Client: The target is a bacterial O-acetyl-ADP-ribose deacetylase.

Its sequence: MPFFIVQHDITKIPADVIVNAANTDLLMGGGVCGAIFNAAGPEELQAACDKLAPIETGEAVITPGFNLPARFIIHTAGPIYQPSEKERCEQQLRAAYTNSLKRAVENDCVSVAFPLISSGIYGYPKEEALRVAITAIRDFLTARDLTVFLVLFDASRFFIDGNPIESIEGYVDARSLDFHELLSKKPREKGLGGV

The starting nanobody: DVQLVESGGGSVQAGGSLRLSCAASGKIYGINFYGWFRQAPGKEREGVAAGTSRSGRKYYADSVKGRFTVSLDNAENTVYLQMNSLKPEDTALYYCAAEVGLPAPRLNGGEDGYWGQGTQVTVSS

The two are predicted to dock like this:
């Protein structure tokens, strides 16, 4: 139910699960993927990933969290963007979020942290990628009590329909973050008061 | 600092071939993921071809399958795109993108990897 958009280092978020924006071979990459591998222990994580690779675009697989605070890492591959196949790319990107959430629920997780999938060198336009993430996560949460963080490194570069991300429901200012409080807090039945 | 520099673009007749190169300058310890993108005037940038350094598995856009081949020379830190049977529809500015080695970059400062400046490919009928 609670969904938060935050600007933070995903490797520091004490969620049950951290999601890796993976390639289909589950190789250590750069960016968020590289940060996750380094924080988890690159040799141990790569060995676990090698047993699961390759995955298909939109698929999600799970490994231990190793040296991360998280119990697990879910690895998912978003699409390489193709405007001539925009509907297929959107479906695959949505599947990456939905399948990751399914893996988390299947493993009795109560909190999940996502990066923005496919928005880097996979070339998905950032606003479109953000919109797919928000809608896929909110749709999944309509029937479930799961705490989800969408973690942006630099929120100042994101807009939805011309509005800065700071104006979107669920955004939480990084300067006021207390993750232990957020993770222990249940939403009120009458709605979330200010988060 | 790391830069990706594309070369090998130019003008060619339909049915011709070109080979694009993308050399990484600066200190890197390898390329783990690489790809080529293209953008024609007035169109969105689109993925063309991609691969990883570990497996032989490659991605190709449907419009270029069987005509284009992407490859990596990890010893030279150079990515290639061999483009055969070129069509006027392949006319675009071609960009190289790559994620480079370990250790991981600092917390992704808004870029997940490196992008080149682009090299123009023009295919005349």
């Amino acid at each position: 139910m609670p969904f938060f958009i935050v600007q933070h280092d995903i490797t520091k978020i004490p969620a049950d699960v951290i999601v890796n924006a993976a390639n289909t071979d589950l190789l250590m990459g750069g960016g968020v993927c590289g940060a996750i591998f380094n924080a988890a222990g690159p040799e141990e994580l790569q060995a676990a990933c090698d047993k699961l690779a390759p995955i298909e675009t939109g698929e999600a697989v799970i490994t231990p969290g190793f040296n991360l605070p998280a119990r697990f890492i879910i690895h998912t591959a978003g699409p390489i963007y193709q405007p001539s196949e925009k509907e297929r790319c959107e479906q695959q990107l949505r599947a990456a979020y939905t399948n990751s959430l399914k893996r988390a629920v299947e493993n009795d997780c109560v909190s999940v942290a996502f990066p923005l999938i496919s928005s880097g060198i996979y070339g998905y336009p950032k606003e479109e990628a953000l919109r797919v993430a928000i809608t896929a996560i909110r749709d999944f949460l309509t029937a479930r009590d799961l705490t989800v963080f969408l973690v942006l490194f630099d929120a100042s570069r994101f807009f939805i329909d011309g509005n800065p991300i700071e104006s979107i429901e669920g955004y939480v200012d990084a300067r006021s973050l207390d993750f232990h409080e957020l993770l222990s807090k249940k939403p009120r039945e009458k709605g979330l008061g200010g988060v | 600092d790391v830069q990706l520099v594309e070369s090998g673009g130019g003008s060619v007749q339909a049915g011709g071939s070109l080979r694009l190169s993308c050399a990484a300058s600066g200190k890197i310890y390898g390329i783990n993921f690489y790809g080529w993108f293209r953008q024609a005037p007035g169109k969105e940038r689109e993925g063309v071809a991609a691969g990883t350094s570990r497996s032989g598995r490659k991605y190709y856009a449907d419009s270029v399958k069987g005509r284009f081949t992407v490859s990596l020379d990890n010893a030279e830190n150079t990515v290639y795109l061999q483009m055969n049977s070129l069509k006027p529809e392949d006319t675009a500015l071609y960009y190289c993108a790559a994620e480079v080695g370990l250790p991981a970059p600092r917390l992704n400062g808004g870029e997940d990897g490196y992008w080149g400046q682009g090299t123009q490919v023009t295919v005349s009928s």

Consultant: All structures and outcomes here are computed rather than measured, so they are plausible but unverified predictions.

Client: What does L107->R do in the binder's CDR3?

Consultant: It is predicted to be neutral. Leucine rests against target D9 and F153, while arginine only grazes D9, so that packing seems dispensable. The starting design remains the template, the best so far, on which each change is made.

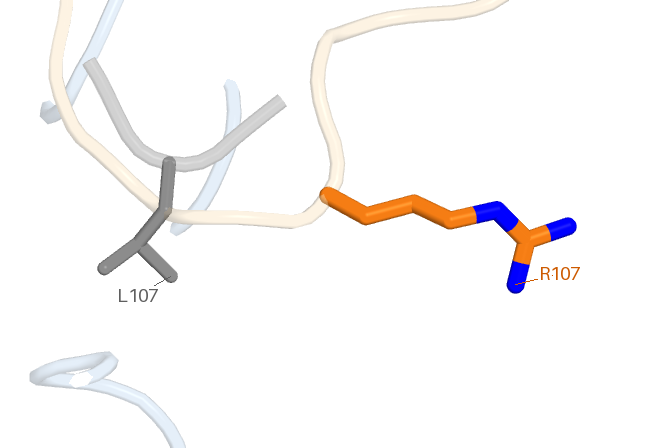
L107->R, with the old side chain gray and the new one orange; target residues, blue in close-ups, are too distant to appear. Here and below, any dashes link polar atoms that lie close in one sampled model; the text goes by what most predictions agree on, which may be fewer bonds.

Client: And Y59->R in CDR2?

Consultant: That is computed to be unfavorable. Tyrosine lies against target I80 and Q82 and hydrogen-bonds to Q82. With arginine the binder has no reliable placement, perhaps because a flexible, charged chain replaces a flat ring poorly.

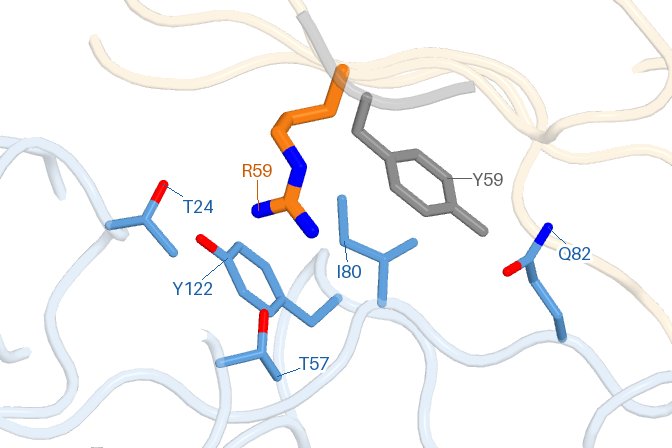
Y59->R beside target I80, Q82 and Y122.

Client: How does N108->V fare in CDR3?

Consultant: The prediction is neutral. Asparagine brushes target G31, V32 and F153, and valine makes no lasting contact. Binder R57 also loses its salt bridge to target E56, at no evident cost.

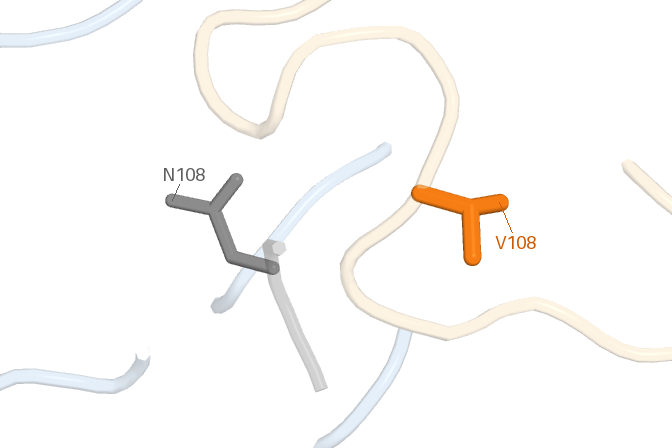
N108->V, with no target residue near enough to show.

Client: What about G109->S next door?

Consultant: It is predicted to be neutral. Either residue only skims target F153. Elsewhere, binder Y59 loses its hydrogen bond to target Q82, suggesting that this bond matters little.

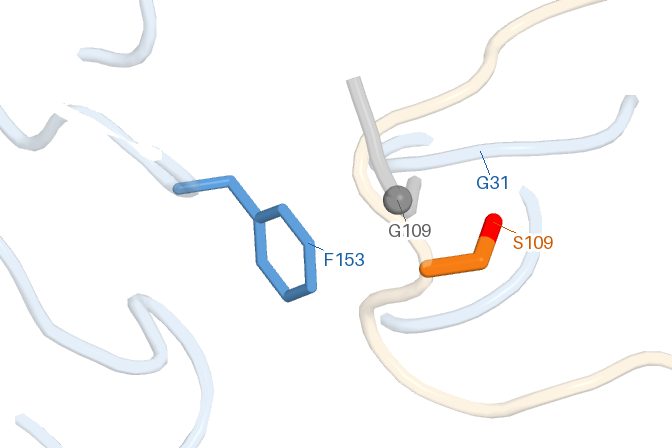
G109->S near target G31 and F153.

Client: And A104->T, in the same loop?

Consultant: This trial is computed to be neutral too. Alanine's faint contact with target N38 disappears, and binder R57 switches its salt bridge from target E56 to D25.

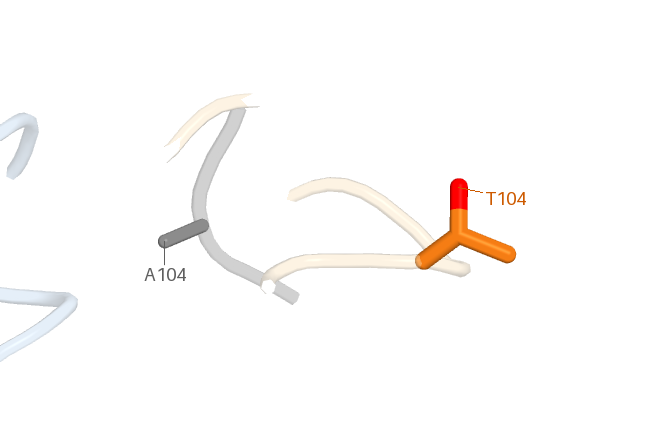
A104->T, with no target residue in drawing range.

Client: What happens with R57->E in CDR2?

Consultant: It is predicted to be deleterious. Arginine pairs with target E56, whereas glutamate leaves the binder's position uncertain. Earlier trials lose that bridge harmlessly, so the likelier cause is repulsion from the acidic target residues E56 and D25.

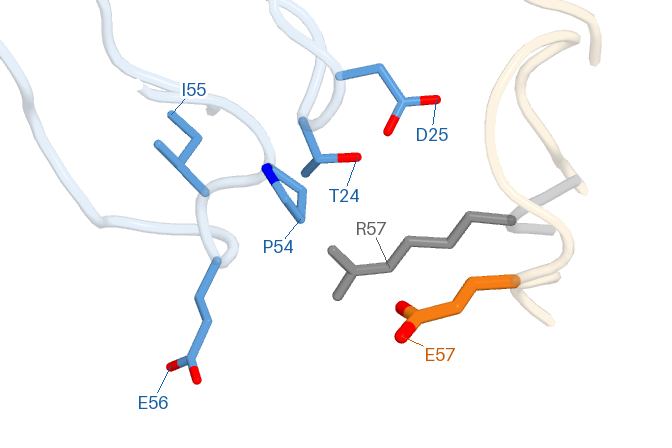
R57->E near target D25, P54 and E56.

Client: What about D112->Y in CDR3?

Consultant: That is computed to be strongly unfavorable. Aspartate sits lightly against target G31, S119, G120 and I121, and tyrosine yields no dependable complex. The ring may be too bulky beside these loops.

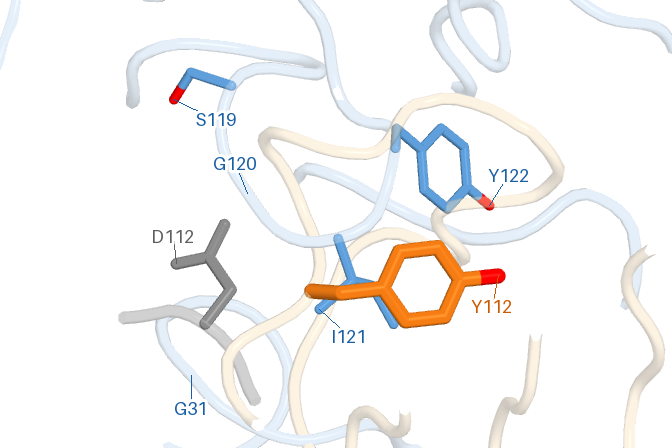
D112->Y overlaid on the earlier pose, with target G31, S119, G120 and I121.

Client: And T52->S in CDR2?

Consultant: It is predicted to be deleterious. Threonine nestles against target N23 and D25 and hydrogen-bonds to D25; with serine, the binder cannot be placed confidently. Serine retains the hydroxyl, so threonine's methyl group probably supplies packing or orients the bond.

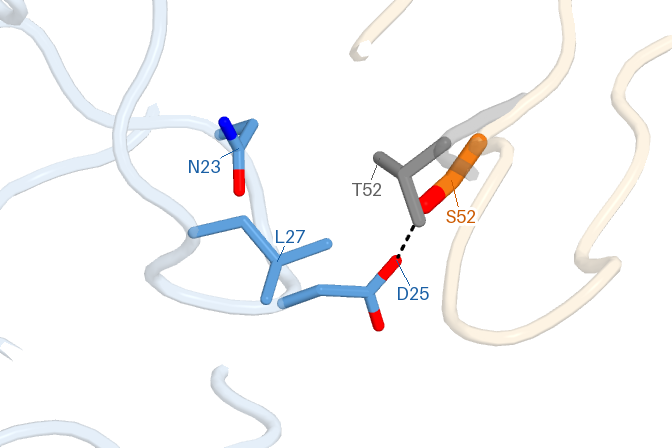
T52->S beside target N23, D25 and L27.

Client: How does D112->N compare with the template?

Consultant: It is computed to be neutral, so the starting design stays. Asparagine replaces glancing contacts with a hydrogen bond to the backbone of target V32. The negative charge seems unnecessary in this setting.

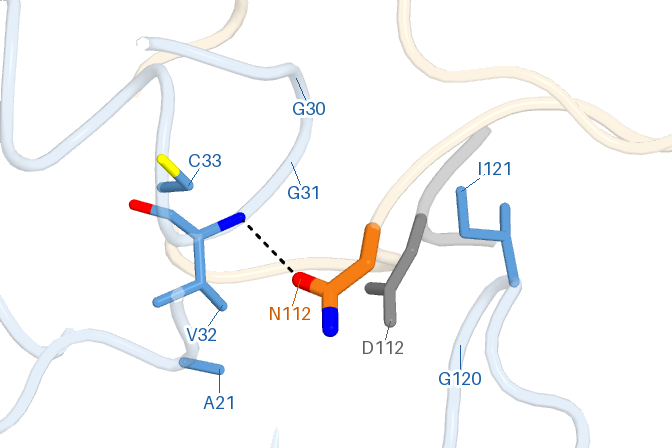
D112->N among target G30, G31, V32, G120 and I121.

Client: What does Y59->W do?

Consultant: It is predicted to be beneficial, and this design becomes the template. Tryptophan still covers target I80 and Q82, without tyrosine's hydrogen bond, and its broader ring plausibly fits that surface better. Meanwhile, binder L107 gains contact with target A35, and binder R57 loses its bridge to target E56.

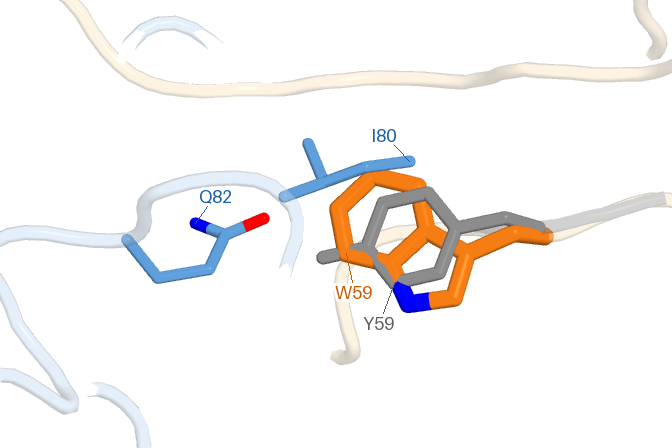
Y59->W against target I80 and Q82.

Client: With W59 in place, what about D112->S?

Consultant: The change is predicted to be neutral. Aspartate now presses on target G31, while serine lightly meets G30, G31, V32, G120 and I121. Binder E44 is no longer near the like-charged target E128, and binder L107 leaves target V32. A small polar residue again seems acceptable.

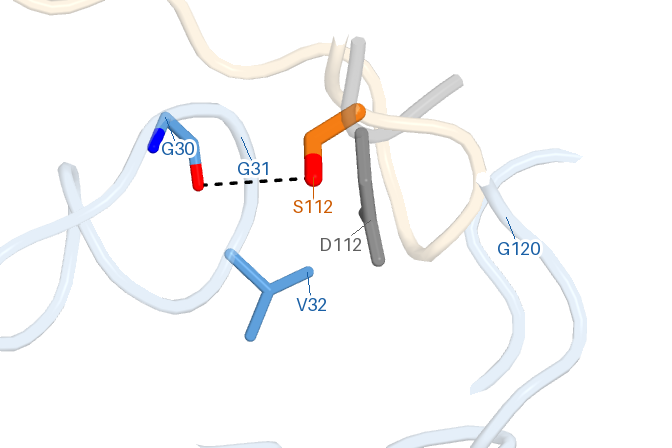
D112->S near target G30, G31, V32 and G120.

Client: And D112->Y on this template?

Consultant: Once more it is computed to be strongly unfavorable. The contact with target G31 gives way to an uncertain pose, consistent with crowding that W59 cannot offset.

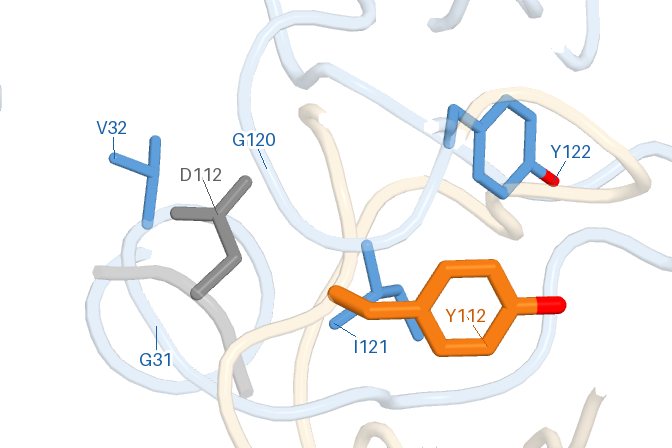
D112->Y overlaid on the template's pose, with target G31, V32, G120, I121 and Y122.

Client: What about D112->L?

Consultant: It is predicted to be deleterious, though less so than tyrosine. Leucine loses target G31 and finds no stable partner, and the separation of binder E44 from target E128 does not rescue it. Together, the variants suggest that position 112 needs a compact polar side chain.

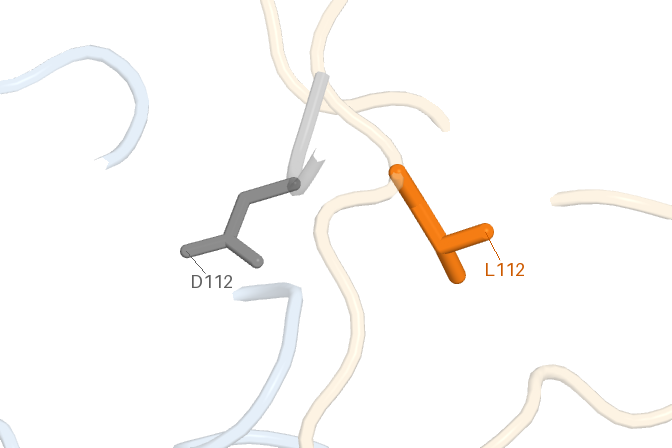
D112->L, with no target residue close enough to draw.

Client: How does G109->M fare?

Consultant: It comes out neutral in the prediction. Methionine packs against target V32 and F153, where glycine hardly reaches F153, and binder R54 gains contact with target Q46. However, binder L107 loses target V32, so the loop may just be trading contacts.

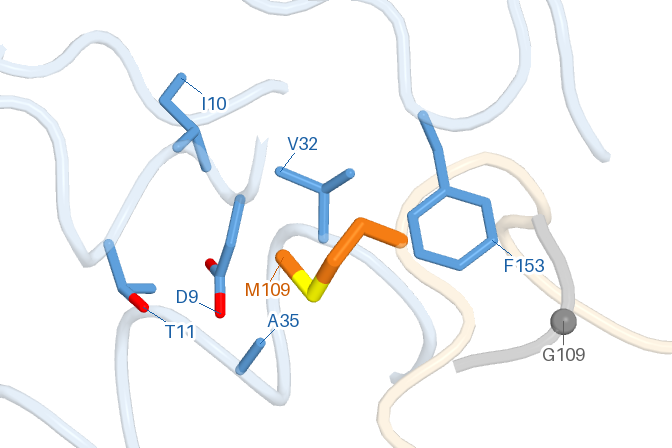
G109->M near target D9, V32, A35 and F153.

Client: And W59->I?

Consultant: That is computed to be unfavorable. Isoleucine scarcely reaches target I80, whereas tryptophan spans I80 and Q82. The backbone of binder G47 also loses its hydrogen bond to target Q82, and a new salt bridge from binder D112 to target R157 does not compensate. Considering arginine too, this position appears to want an aromatic face.

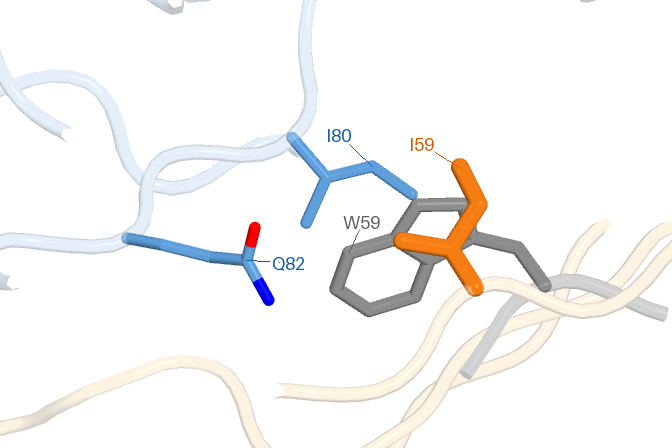
W59->I beside target I80 and Q82.

Client: What does A97->F do at the base of CDR3?

Consultant: It is predicted to be neutral. Both residues contact target I121, but binder F37 loses its own contact there, so the new ring may merely take its place. Binder D62 gains a salt bridge to target R88, binder E44 parts from target E128, and binder L107 leaves target V32.

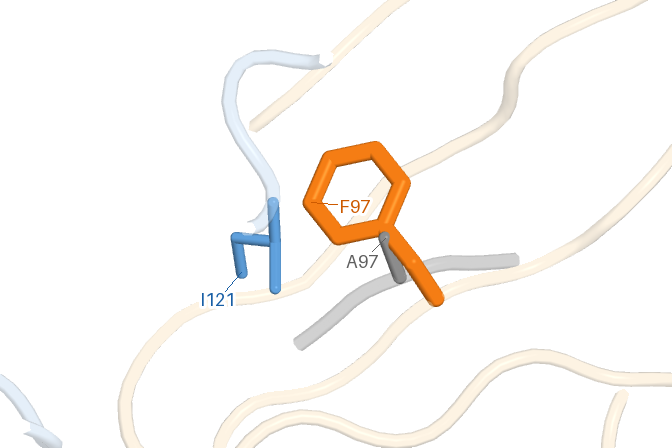
A97->F against target I121.

Client: What about F33->P in CDR1?

Consultant: It is computed to be strongly favorable, and joins W59 in the template. Phenylalanine lies on target I121 and Y122, proline on N23 and I121. In CDR3, binder E111 gains packing with target L152 and a hydrogen bond to the F153 backbone, while binder D112 pairs with target R157. Binder G47 loses its bond to target Q82. The smaller, rigid residue may let the binder settle so that CDR3 engages better, though the trial does not separate these effects.

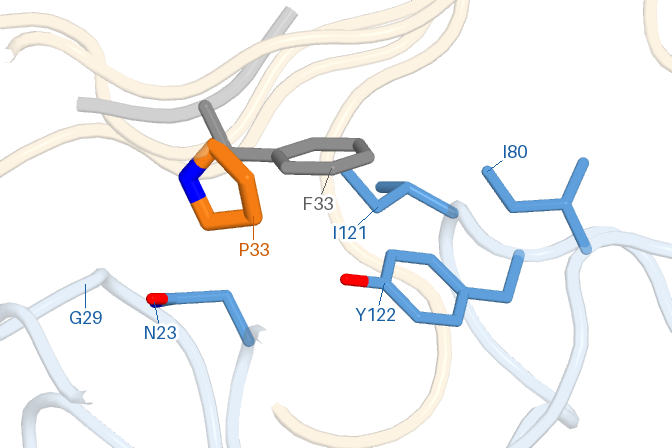
F33->P among target N23, G29, I80, I121 and Y122.

Client: And Y114->F in CDR3?

Consultant: The prediction is neutral, so the template keeps tyrosine. Either ring makes only marginal contact with target I121, and the hydroxyl appears to add little.

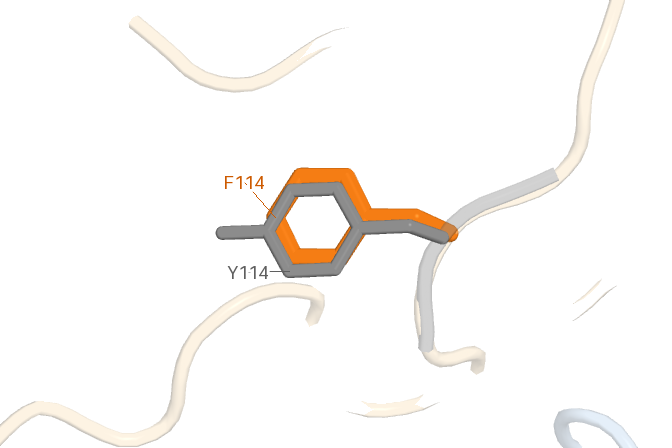
Y114->F, with no target residue near enough to appear.

Client: Which design is best overall?

Consultant: The one carrying F33->P + Y59->W, which is computed to be far more favorable than the start and has a confidently predicted interface.

Its sequence: DVQLVESGGGSVQAGGSLRLSCAASGKIYGINPYGWFRQAPGKEREGVAAGTSRSGRKWYADSVKGRFTVSLDNAENTVYLQMNSLKPEDTALYYCAAEVGLPAPRLNGGEDGYWGQGTQVTVSS

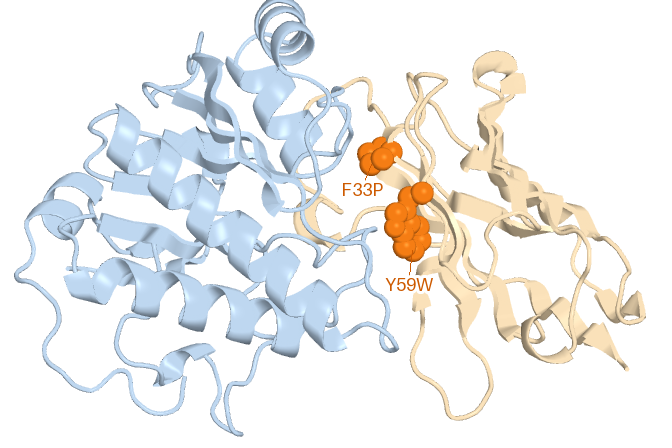
The final complex, with the target pale blue, the binder pale orange and the side chains from F33->P + Y59->W as orange spheres.

Client: What does this target want from a binder?

Consultant: The predictions favor a compact proline at binder position 33, against target N23 and I121, and a broad aromatic at 59, preferably tryptophan, over target I80 and Q82. They favor keeping threonine at 52, bonded to target D25, and a small polar residue at 112. Aspartate there ends up paired with target K126 and R157, so its charge may matter more once P33 is present.

In the modelled complex, binder F37, A97, E99 and W115 also surround target I121. Binder N32 and E111 hydrogen-bond to the target's backbone, binder E44 and G47 hold target Y81, and binder R54 pairs with target D50. Of these positions only 97 is varied, so the importance of the others is inferred from contacts.

The predictions disfavor tyrosine or leucine at 112, glutamate at 57, serine at 52, and arginine or isoleucine at 59. They show no gain from the changes tried at 97, 104, 107, 108, 109 and 114, even where a larger side chain adds packing.